The target was a phosphoglycolate phosphatase from an unclassified Syntrophorhabdus, possibly just one domain of it.

Target sequence: MRLRGVIFDLDGTLVNSLEDIADSMNSVLREHGFPTHGLMEYKAFVGRGMRNLVVRSLPEDARGETRIALCRDSLLKEYGMNCLKKTRAYEGITDLLEGLDKGKMERAVFSNKIDHLTKRIVEALFPGRRFPVVVGAGAGMPEKPDPTGVLSVARQLGIEPERLIYVGDSDVDMETAHNAGMYPAGALWGFRTEEELVAHGAKSLLGHPLDLLRIINEENRT

The site was mostly helical, comprising R72, D73, L76, K77, G80, M81, H116, L117, R120, E123 and A124, with N82, K85, R88 and I114 in loops. The binder was a 66-residue minibinder with two helices.

Starting binder: TAEELYAKIDELWRRYDRINRRYRRRARRFGAGGAADLQARMDEIKAELREYYDLLAKEIDHDFYL

Folding the sequences together gives this model.
Amino acid sequence: MRLRGVIFDLDGTLVNSLEDIADSMNSVLREHGFPTHGLMEYKAFVGRGMRNLVVRSLPEDARGETRIALCRDSLLKEYGMNCLKKTRAYEGITDLLEGLDKGKMERAVFSNKIDHLTKRIVEALFPGRRFPVVVGAGAGMPEKPDPTGVLSVARQLGIEPERLIYVGDSDVDMETAHNAGMYPAGALWGFRTEEELVAHGAKSLLGHPLDLLRIINEENRT
Amino acid sequence: TAEELYAKIDELWRRYDRINRRYRRRARRFGAGGAADLQARMDEIKAELREYYDLLAKEIDHDFYL
Repeated sequence: MRLRGVIFDLDGTLVNSLEDIADSMNSVLREHGFPTHGLMEYKAFVGRGMRNLVVRSLPEDARGETRIALCRDSLLKEYGMNCLKKTRAYEGITDLLEGLDKGKMERAVFSNKIDHLTKRIVEALFPGRRFPVVVGAGAGMPEKPDPTGVLSVARQLGIEPERLIYVGDSDVDMETAHNAGMYPAGALWGFRTEEELVAHGAKSLLGHPLDLLRIINEENRT
Repeated sequence: TAEELYAKIDELWRRYDRINRRYRRRARRFGAGGAADLQARMDEIKAELREYYDLLAKEIDHDFYL
């Protein structure tokens, strides 16, 4: 089947947001009197939405619903205000997007990050680049790995799921691609490990963003 | 409503971004002190943004924070 488009995860795939997420969550933890964490711990915490990040960051004995809600509300403000301080596109992403333009490949973004912030980050870091569909978490749509949201993205693109390659850096992305009937490609430059991506069904592994162009050409030759 | 809050936040960020581009150009030429009025305007916008993010947190359905 000829591939016609790409669906990208945001965090750990298009952009390195790890430091801004960690700085914001640590600020919230300090404000509420809890221990902070290092970047390696946050690599494991990110990818399953803001509530999960809060839960994983809190001590096990402090995970009551009232505490989770207070920390999540603080995190929304802190991260909403500071999400673009250190966040940058990964090296090679701009060249990849140019290659996708030349190959007339459609593209979209699908993320478990709240929709407003997903859209703001894409607009800020990729000004003038065409992303016809950018969707984050919200509005009655279940988060990854439920395929409902990404199947809606496919419909908005007008492309069947089996003609889409899904590029992400975590287990939740591979599961989402599988659940949606899309081609799962693992981004090795992101937050999670090669072993994790393979274990969760990556069909291809990308060592650099430009490897995606090679994979698309190989798939489309046959 | 959450849509009205998102629209206001978007408007404030657009205004902030315009001023920040002017700030960076002026600060590059004349130092941070030469752009202090633009910094003050950006600080005022950030104060408004903080208020709107507080309102947004109260308005958003908890299920959508996940």

No binding was measured: every structure and outcome here is a prediction. Each candidate was made by editing the reference, the best binder up to that point.

## Candidate 1: D17E/L49F

The binder's D17, in helix 1, formed a salt bridge with target R120, while L49, in helix 2, lay against target M81. In this binder, the edits reduced predicted binding. No reliable pose emerged. Glutamate keeps the charge but reaches farther, and phenylalanine is bulkier than leucine, so either may have spoiled a close fit.

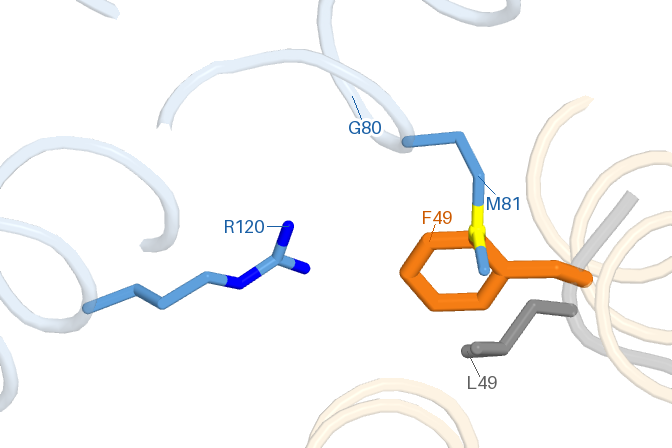
L49F near target G80, M81 and R120, with the old side chain gray, the new one orange and target residues blue. The close-ups each come from a single predicted structure, whose polar contacts are dashed; the discussion ignores those that don't recur across predictions.

## Candidate 2: R50D/H62N

In binder helix 2, R50 rested on target M81, and H62 had no lasting contact. The predicted effect on affinity was strongly detrimental. The binder's position became uncertain, perhaps because a short, charged aspartate is a poor neighbour for a nonpolar methionine.

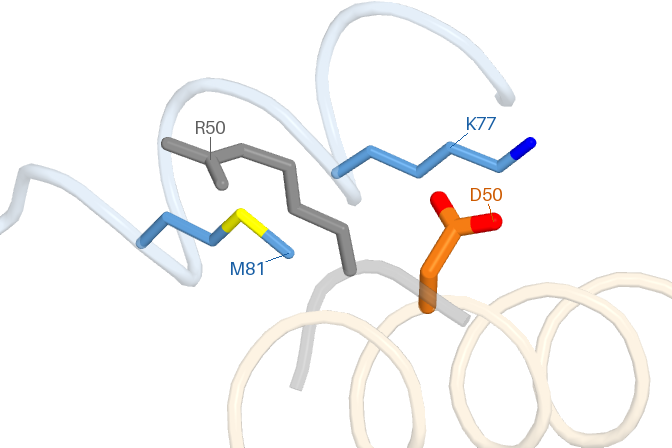
R50D near target K77 and M81.

## Candidate 3: Y6T/L49M/Y53N/F64Q

The binder's Y6 (helix 1) touched target H116, and L49 touched M81. Y53 (helix 2) met target K77, G80, M81 and H116, also hydrogen-bonding to that histidine. F64, in the terminal loop, had no steady partner. With these edits, the binder was expected to fall far short of the reference. It had no dependable pose, plausibly because two broad rings had given way to small polar groups.

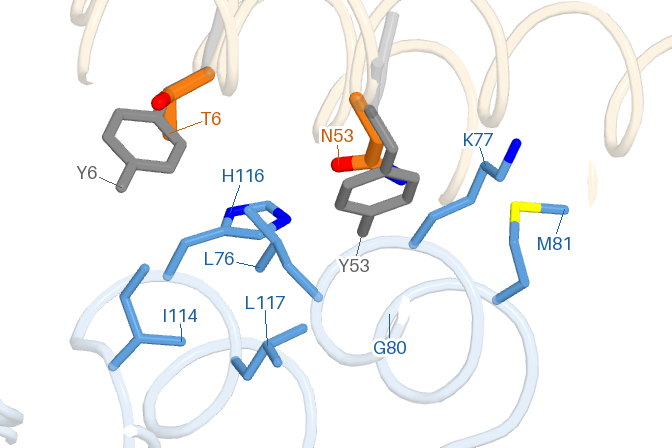
Y53N and Y6T overlaid on the reference pose, near target K77, M81 and H116.

## Candidate 4: Y53G/F64H

This pair replaced the binder's well-connected Y53 and its unengaged F64. It seemed to hurt predicted binding badly, and no convincing complex formed. Glycine was the likelier cause, since it removes the side chain and tends to destabilize helices.

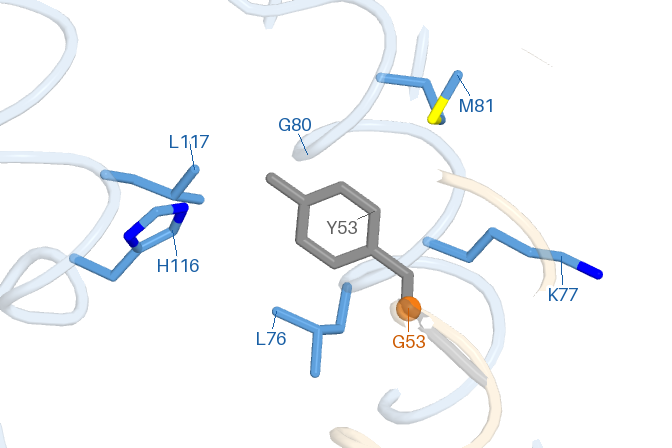
Y53G overlaid on the reference pose, near target K77, G80, M81 and H116.

## Candidate 5: L49A/A57V/H62Y/L66F

In binder helix 2, L49 met target M81 and A57 met target D73. Neither H62 nor the final residue, L66, held a contact. The edits sharply reduced modelled binding and left the pose unresolved. Trimming leucine to alanine may have uncovered part of M81, though the four effects could not be separated.

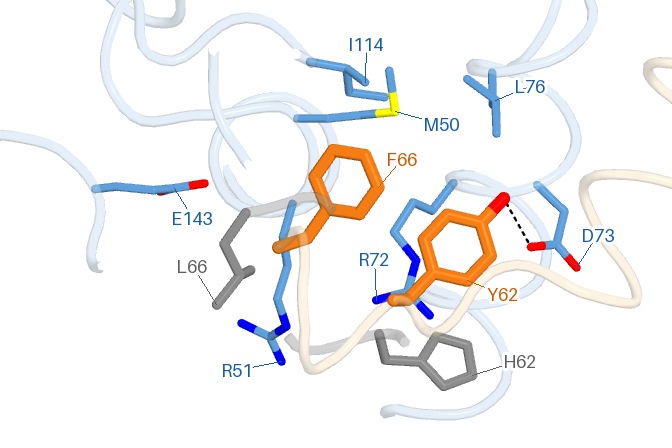
L66F and H62Y, with target residues including R72, D73 and L76.

## Candidate 6: Y6V/D54S/L56I/A57Q

The binder's Y6 leaned on target H116. Along helix 2, D54 formed a salt bridge with target K77, L56 touched L76, and A57 touched D73. The expected effect on affinity was very unfavorable. No pose could be trusted, possibly because serine cannot balance lysine's charge and valine offers histidine less surface than a ring does.

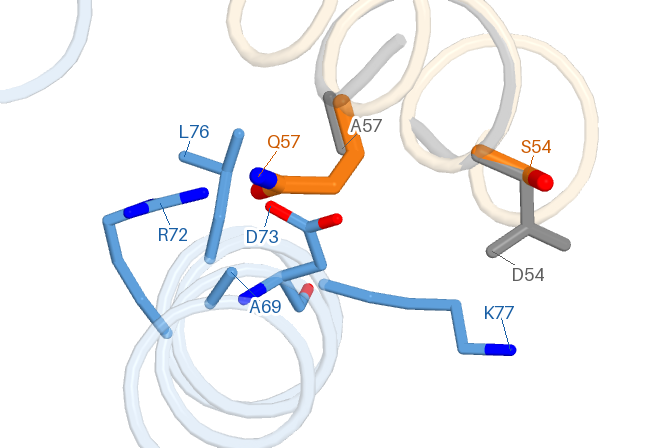
A57Q and D54S overlaid on the reference pose, near target D73, L76 and K77.

## Candidate 7: Y6Q/D10K/R50V/Y53F

Binder residues Y6, D10 and Y53 all met target H116, the last two through hydrogen bonds, while R50 lay on M81. Carrying these edits, the binder was predicted to trail the reference by a wide margin. It lacked a well-defined pose. Phenylalanine kept the ring at 53, but losing the hydroxyl, along with two other partners of H116, may have loosened that side of the interface.

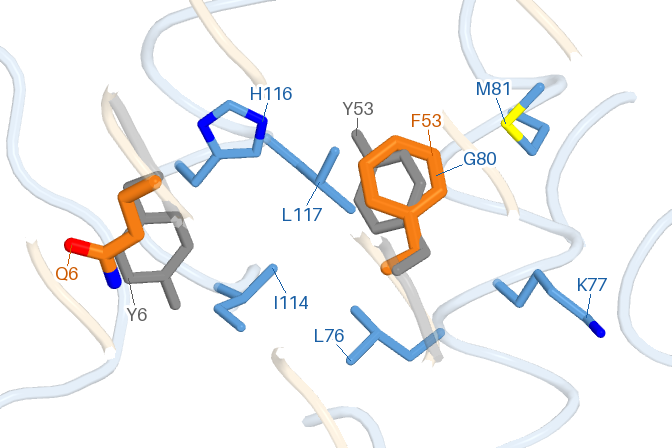
Y53F and Y6Q overlaid on the reference pose, near target G80, M81 and H116.

## Candidate 8: W13F/D54L

The binder's W13, in helix 1, spanned target M81 and R120, and D54 paired with target K77. The edits appeared very harmful to computed binding, and placement became unreliable. The smaller ring may not have bridged both partners, and leucine could not form the salt bridge.

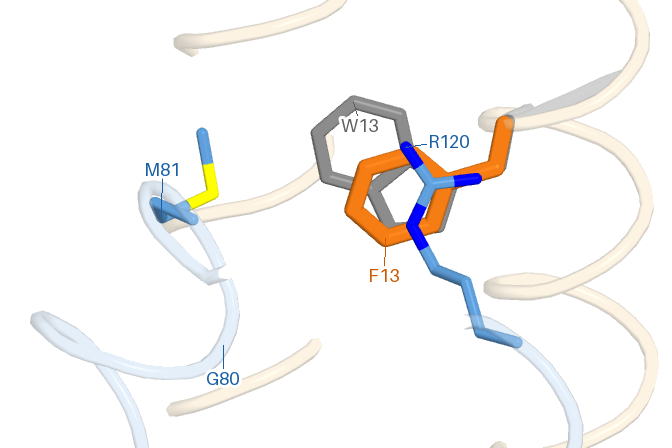
W13F overlaid on the reference pose, near target G80, M81 and R120.

## Candidate 9: D10N/R50Q/A57Y/F64Y

The binder's D10 hydrogen-bonded to target H116, R50 touched M81, A57 touched D73, and F64 had no regular partner. Here the edits greatly weakened predicted binding. With no credible pose, the cause stayed unclear, although tyrosine in place of a small alanine might have crowded the target helix.

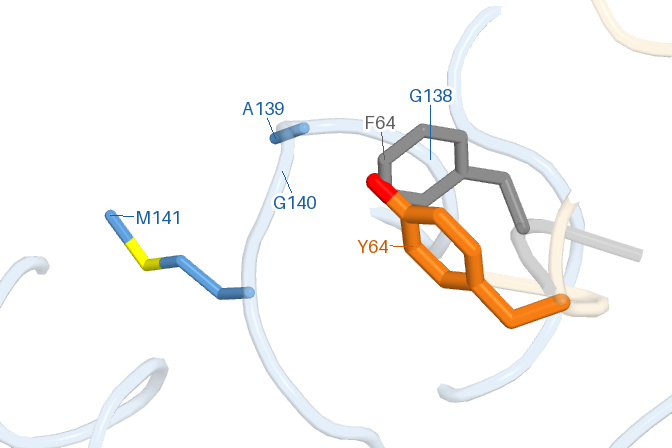
F64Y, with target G138, A139, G140 and M141.

## Candidate 10: R50A/A57I

On binder helix 2, R50 lay against target M81 and A57 against target D73. The predicted effect on affinity was beneficial, and this candidate became the reference.

A50 only grazed target K77 and M81, while I57 kept the contact with D73. The binder's Y53 gained a hydrogen bond to the backbone of target G80, and L56 lost its packing against L76. Isoleucine may have filled the space better, or removing arginine may have eased repulsion near target K77. Neither edit was tested alone.

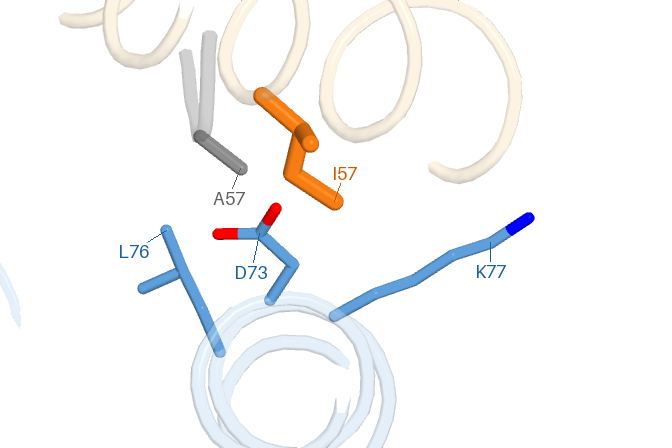
A57I near target D73, L76 and K77.

## Candidate 11: W13Y/R14Y/K46A/Y53L

In binder helix 1, W13 covered target M81 and R120, and R14 brushed E123. In helix 2, K46 touched target M81, while Y53 met K77, G80 and M81. With these edits included, the binder was expected to do much worse than the reference. No stable placement was found. Three side chains around M81 had shrunk at once, probably leaving it poorly enclosed.

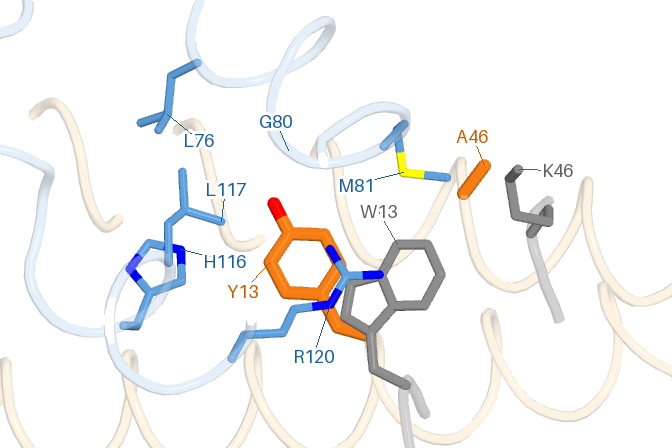
W13Y and K46A near target M81, H116 and R120.

## Candidate 12: R14F/I57K

The binder's R14 lightly touched target E123, and I57 sat against target D73. The pair seemed to damage predicted binding severely, leaving the pose in doubt. Lysine might have paired with D73, but it also brought positive charge near target K77, and phenylalanine removed a charge complementary to E123. Either could have contributed.

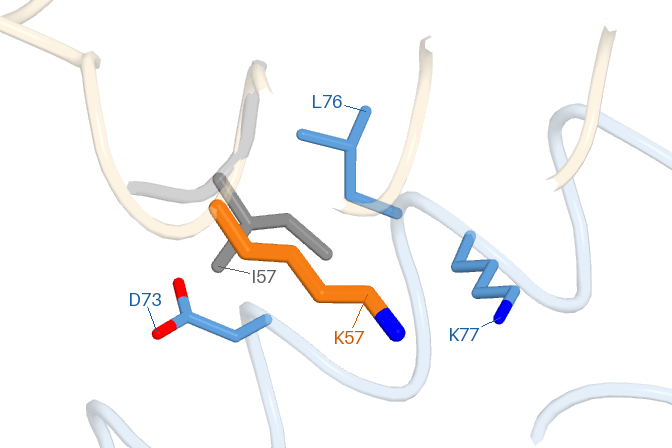
I57K overlaid on the reference pose, near target D73, L76 and K77.

## Candidate 13: Y6S/Y53H

The binder's Y6 lay on target H116, and Y53 packed against target K77, G80 and M81, hydrogen-bonding to the G80 backbone. These edits lowered modelled binding steeply, and no trustworthy complex resulted. Histidine is aromatic but probably lacked tyrosine's reach, while serine offered little packing surface.

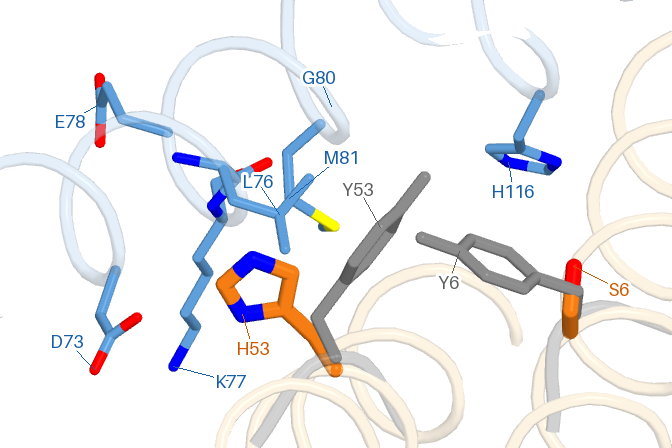
Y53H and Y6S overlaid on the reference pose, near target K77, G80, M81 and H116.

## Candidate 14: I9M/K46R/D61H/Y65Q

The binder's I9 (helix 1) touched target H116, and K46 touched M81. D61, late in helix 2, and Y65, in the loop, had no persistent contacts. The computed effect on affinity was favorable, and all four edits entered the reference.

R46 still packed against target M81 and added hydrogen bonds to its backbone and to N82. H61 packed against and hydrogen-bonded to target D73. M9 only skimmed H116, and Q65 made no steady contact. Elsewhere, binder R14, A50 and Y53 gained packing against target E123, M81 and L76 respectively, while Y53 lost its bond to G80 and D54 packed less against K77.

Arginine's branched tip can donate several hydrogen bonds, and histidine suits an acidic neighbour better than aspartate does. These were plausible sources of the gain, though neither was isolated.

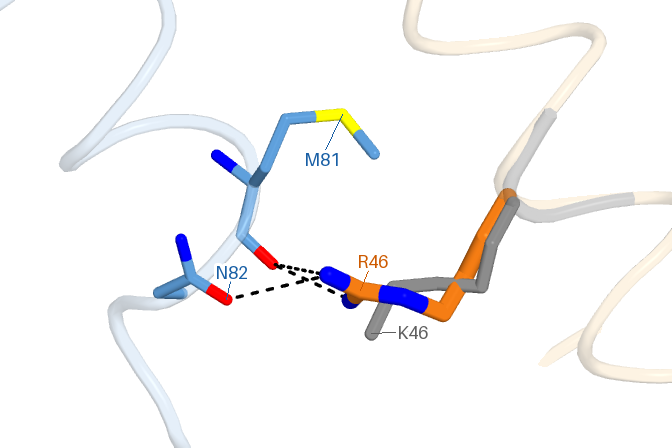
K46R near target M81 and N82.

## Candidate 15: E11R/R24K/I60L/F64G

The binder's E11 and R24, in helix 1, had no steady contacts, nor did F64. I60, in helix 2, just reached target L76. With these edits, the binder was predicted to outbind the reference, which it replaced.

R11 and G64 stayed unengaged, L60 still only grazed L76, and K24 sat near the like charge of target R88. Binder L66 gained packing against target R72, while D10 lost its hydrogen bond to H116. The contacts did not clearly explain the improvement, although glycine may have freed the tail to reach R72.

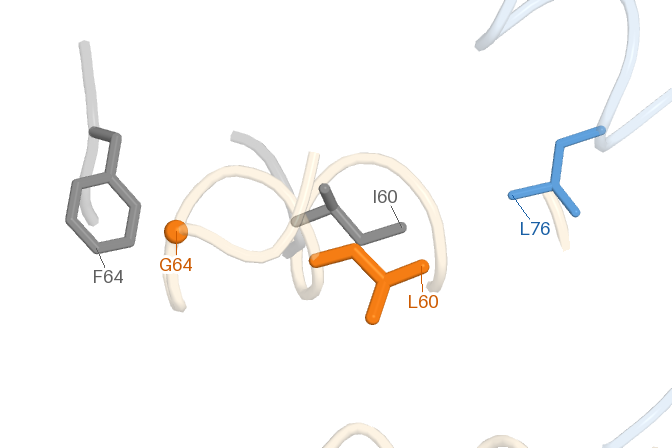
I60L and F64G, with target L76.

## Candidate 16: Y53E/L66P

The binder's Y53 now met target L76, K77, G80 and M81 and hydrogen-bonded to H116, while L66 rested on R72. The edits seemed to cost a great deal of predicted binding, and the pose was indeterminate. Glutamate probably put charge where a broad ring was needed, and proline may have disturbed the tail.

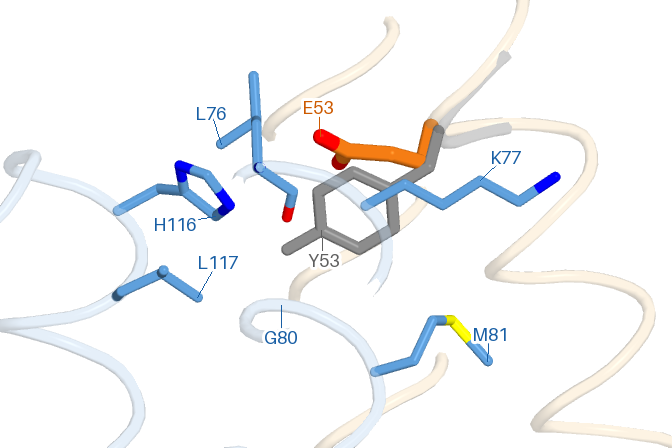
Y53E overlaid on the reference pose, near target L76, K77, M81 and H116.

## Candidate 17: A50V/Y53V/L56A/L60I

Along binder helix 2, A50 touched target M81, Y53 lay across L76, K77, G80 and M81, L56 brushed H116, and L60 brushed L76. In this binder, the edits greatly reduced expected binding. No clear pose remained. Valine probably could not cover the tyrosine's footprint, and three new beta-branched residues may have weakened the helix.

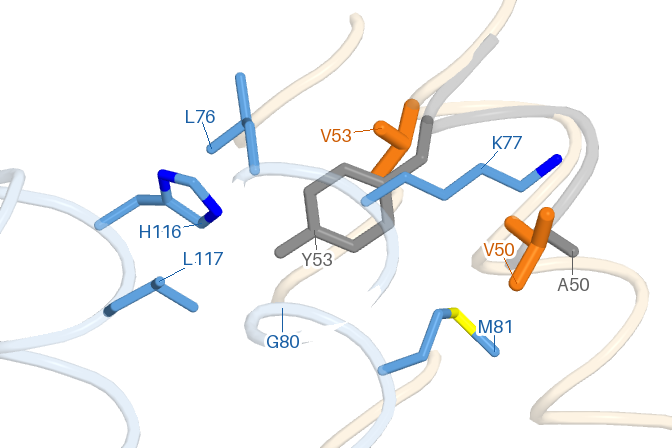
Y53V and A50V overlaid on the reference pose, near target K77, G80 and M81.

## What the target favors

The best design was candidate 15, which carried R50A/A57I, I9M/K46R/D61H/Y65Q and E11R/R24K/I60L/F64G. It was predicted to bind far better than the starting binder, with a confidently modelled interface.

Final binder: TAEELYAKMDRLWRRYDRINRRYKRRARRFGAGGAADLQARMDEIRAELAEYYDLLIKELHHDGQL

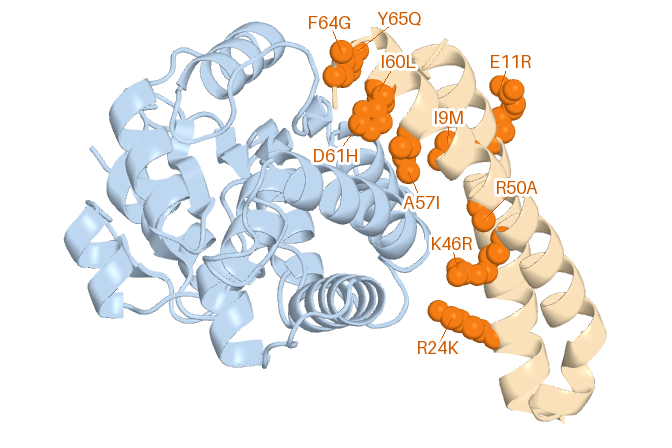
The final complex, with the target pale blue, the binder pale orange and side chains that differ from the start as orange spheres.

The predictions favored enclosing target M81 with the binder's W13, R46, L49, a small A50 and Y53. Tyrosine at 53 also covered target L76, K77 and G80 and hydrogen-bonded to H116, against which the ring of binder Y6 packed. Every candidate that replaced Y6, W13, L49 or Y53 fared worse, though always alongside other edits.

Around that core, the favored design had complementary polar groups: binder R14 for target E123, D17 for R120, D54 for K77, R46 for N82 and the M81 backbone, and H61 for D73. Nonpolar binder residues I57 and L66 added packing against target D73 and R72.

The predictions argued against shrinking the core aromatics, giving up the salt bridges, or placing an acid at binder position 50 or 53. They were more forgiving of change at the margins, including the loss of binder D10's hydrogen bond and the like charges of binder K24 and R46 near target R88 and K85.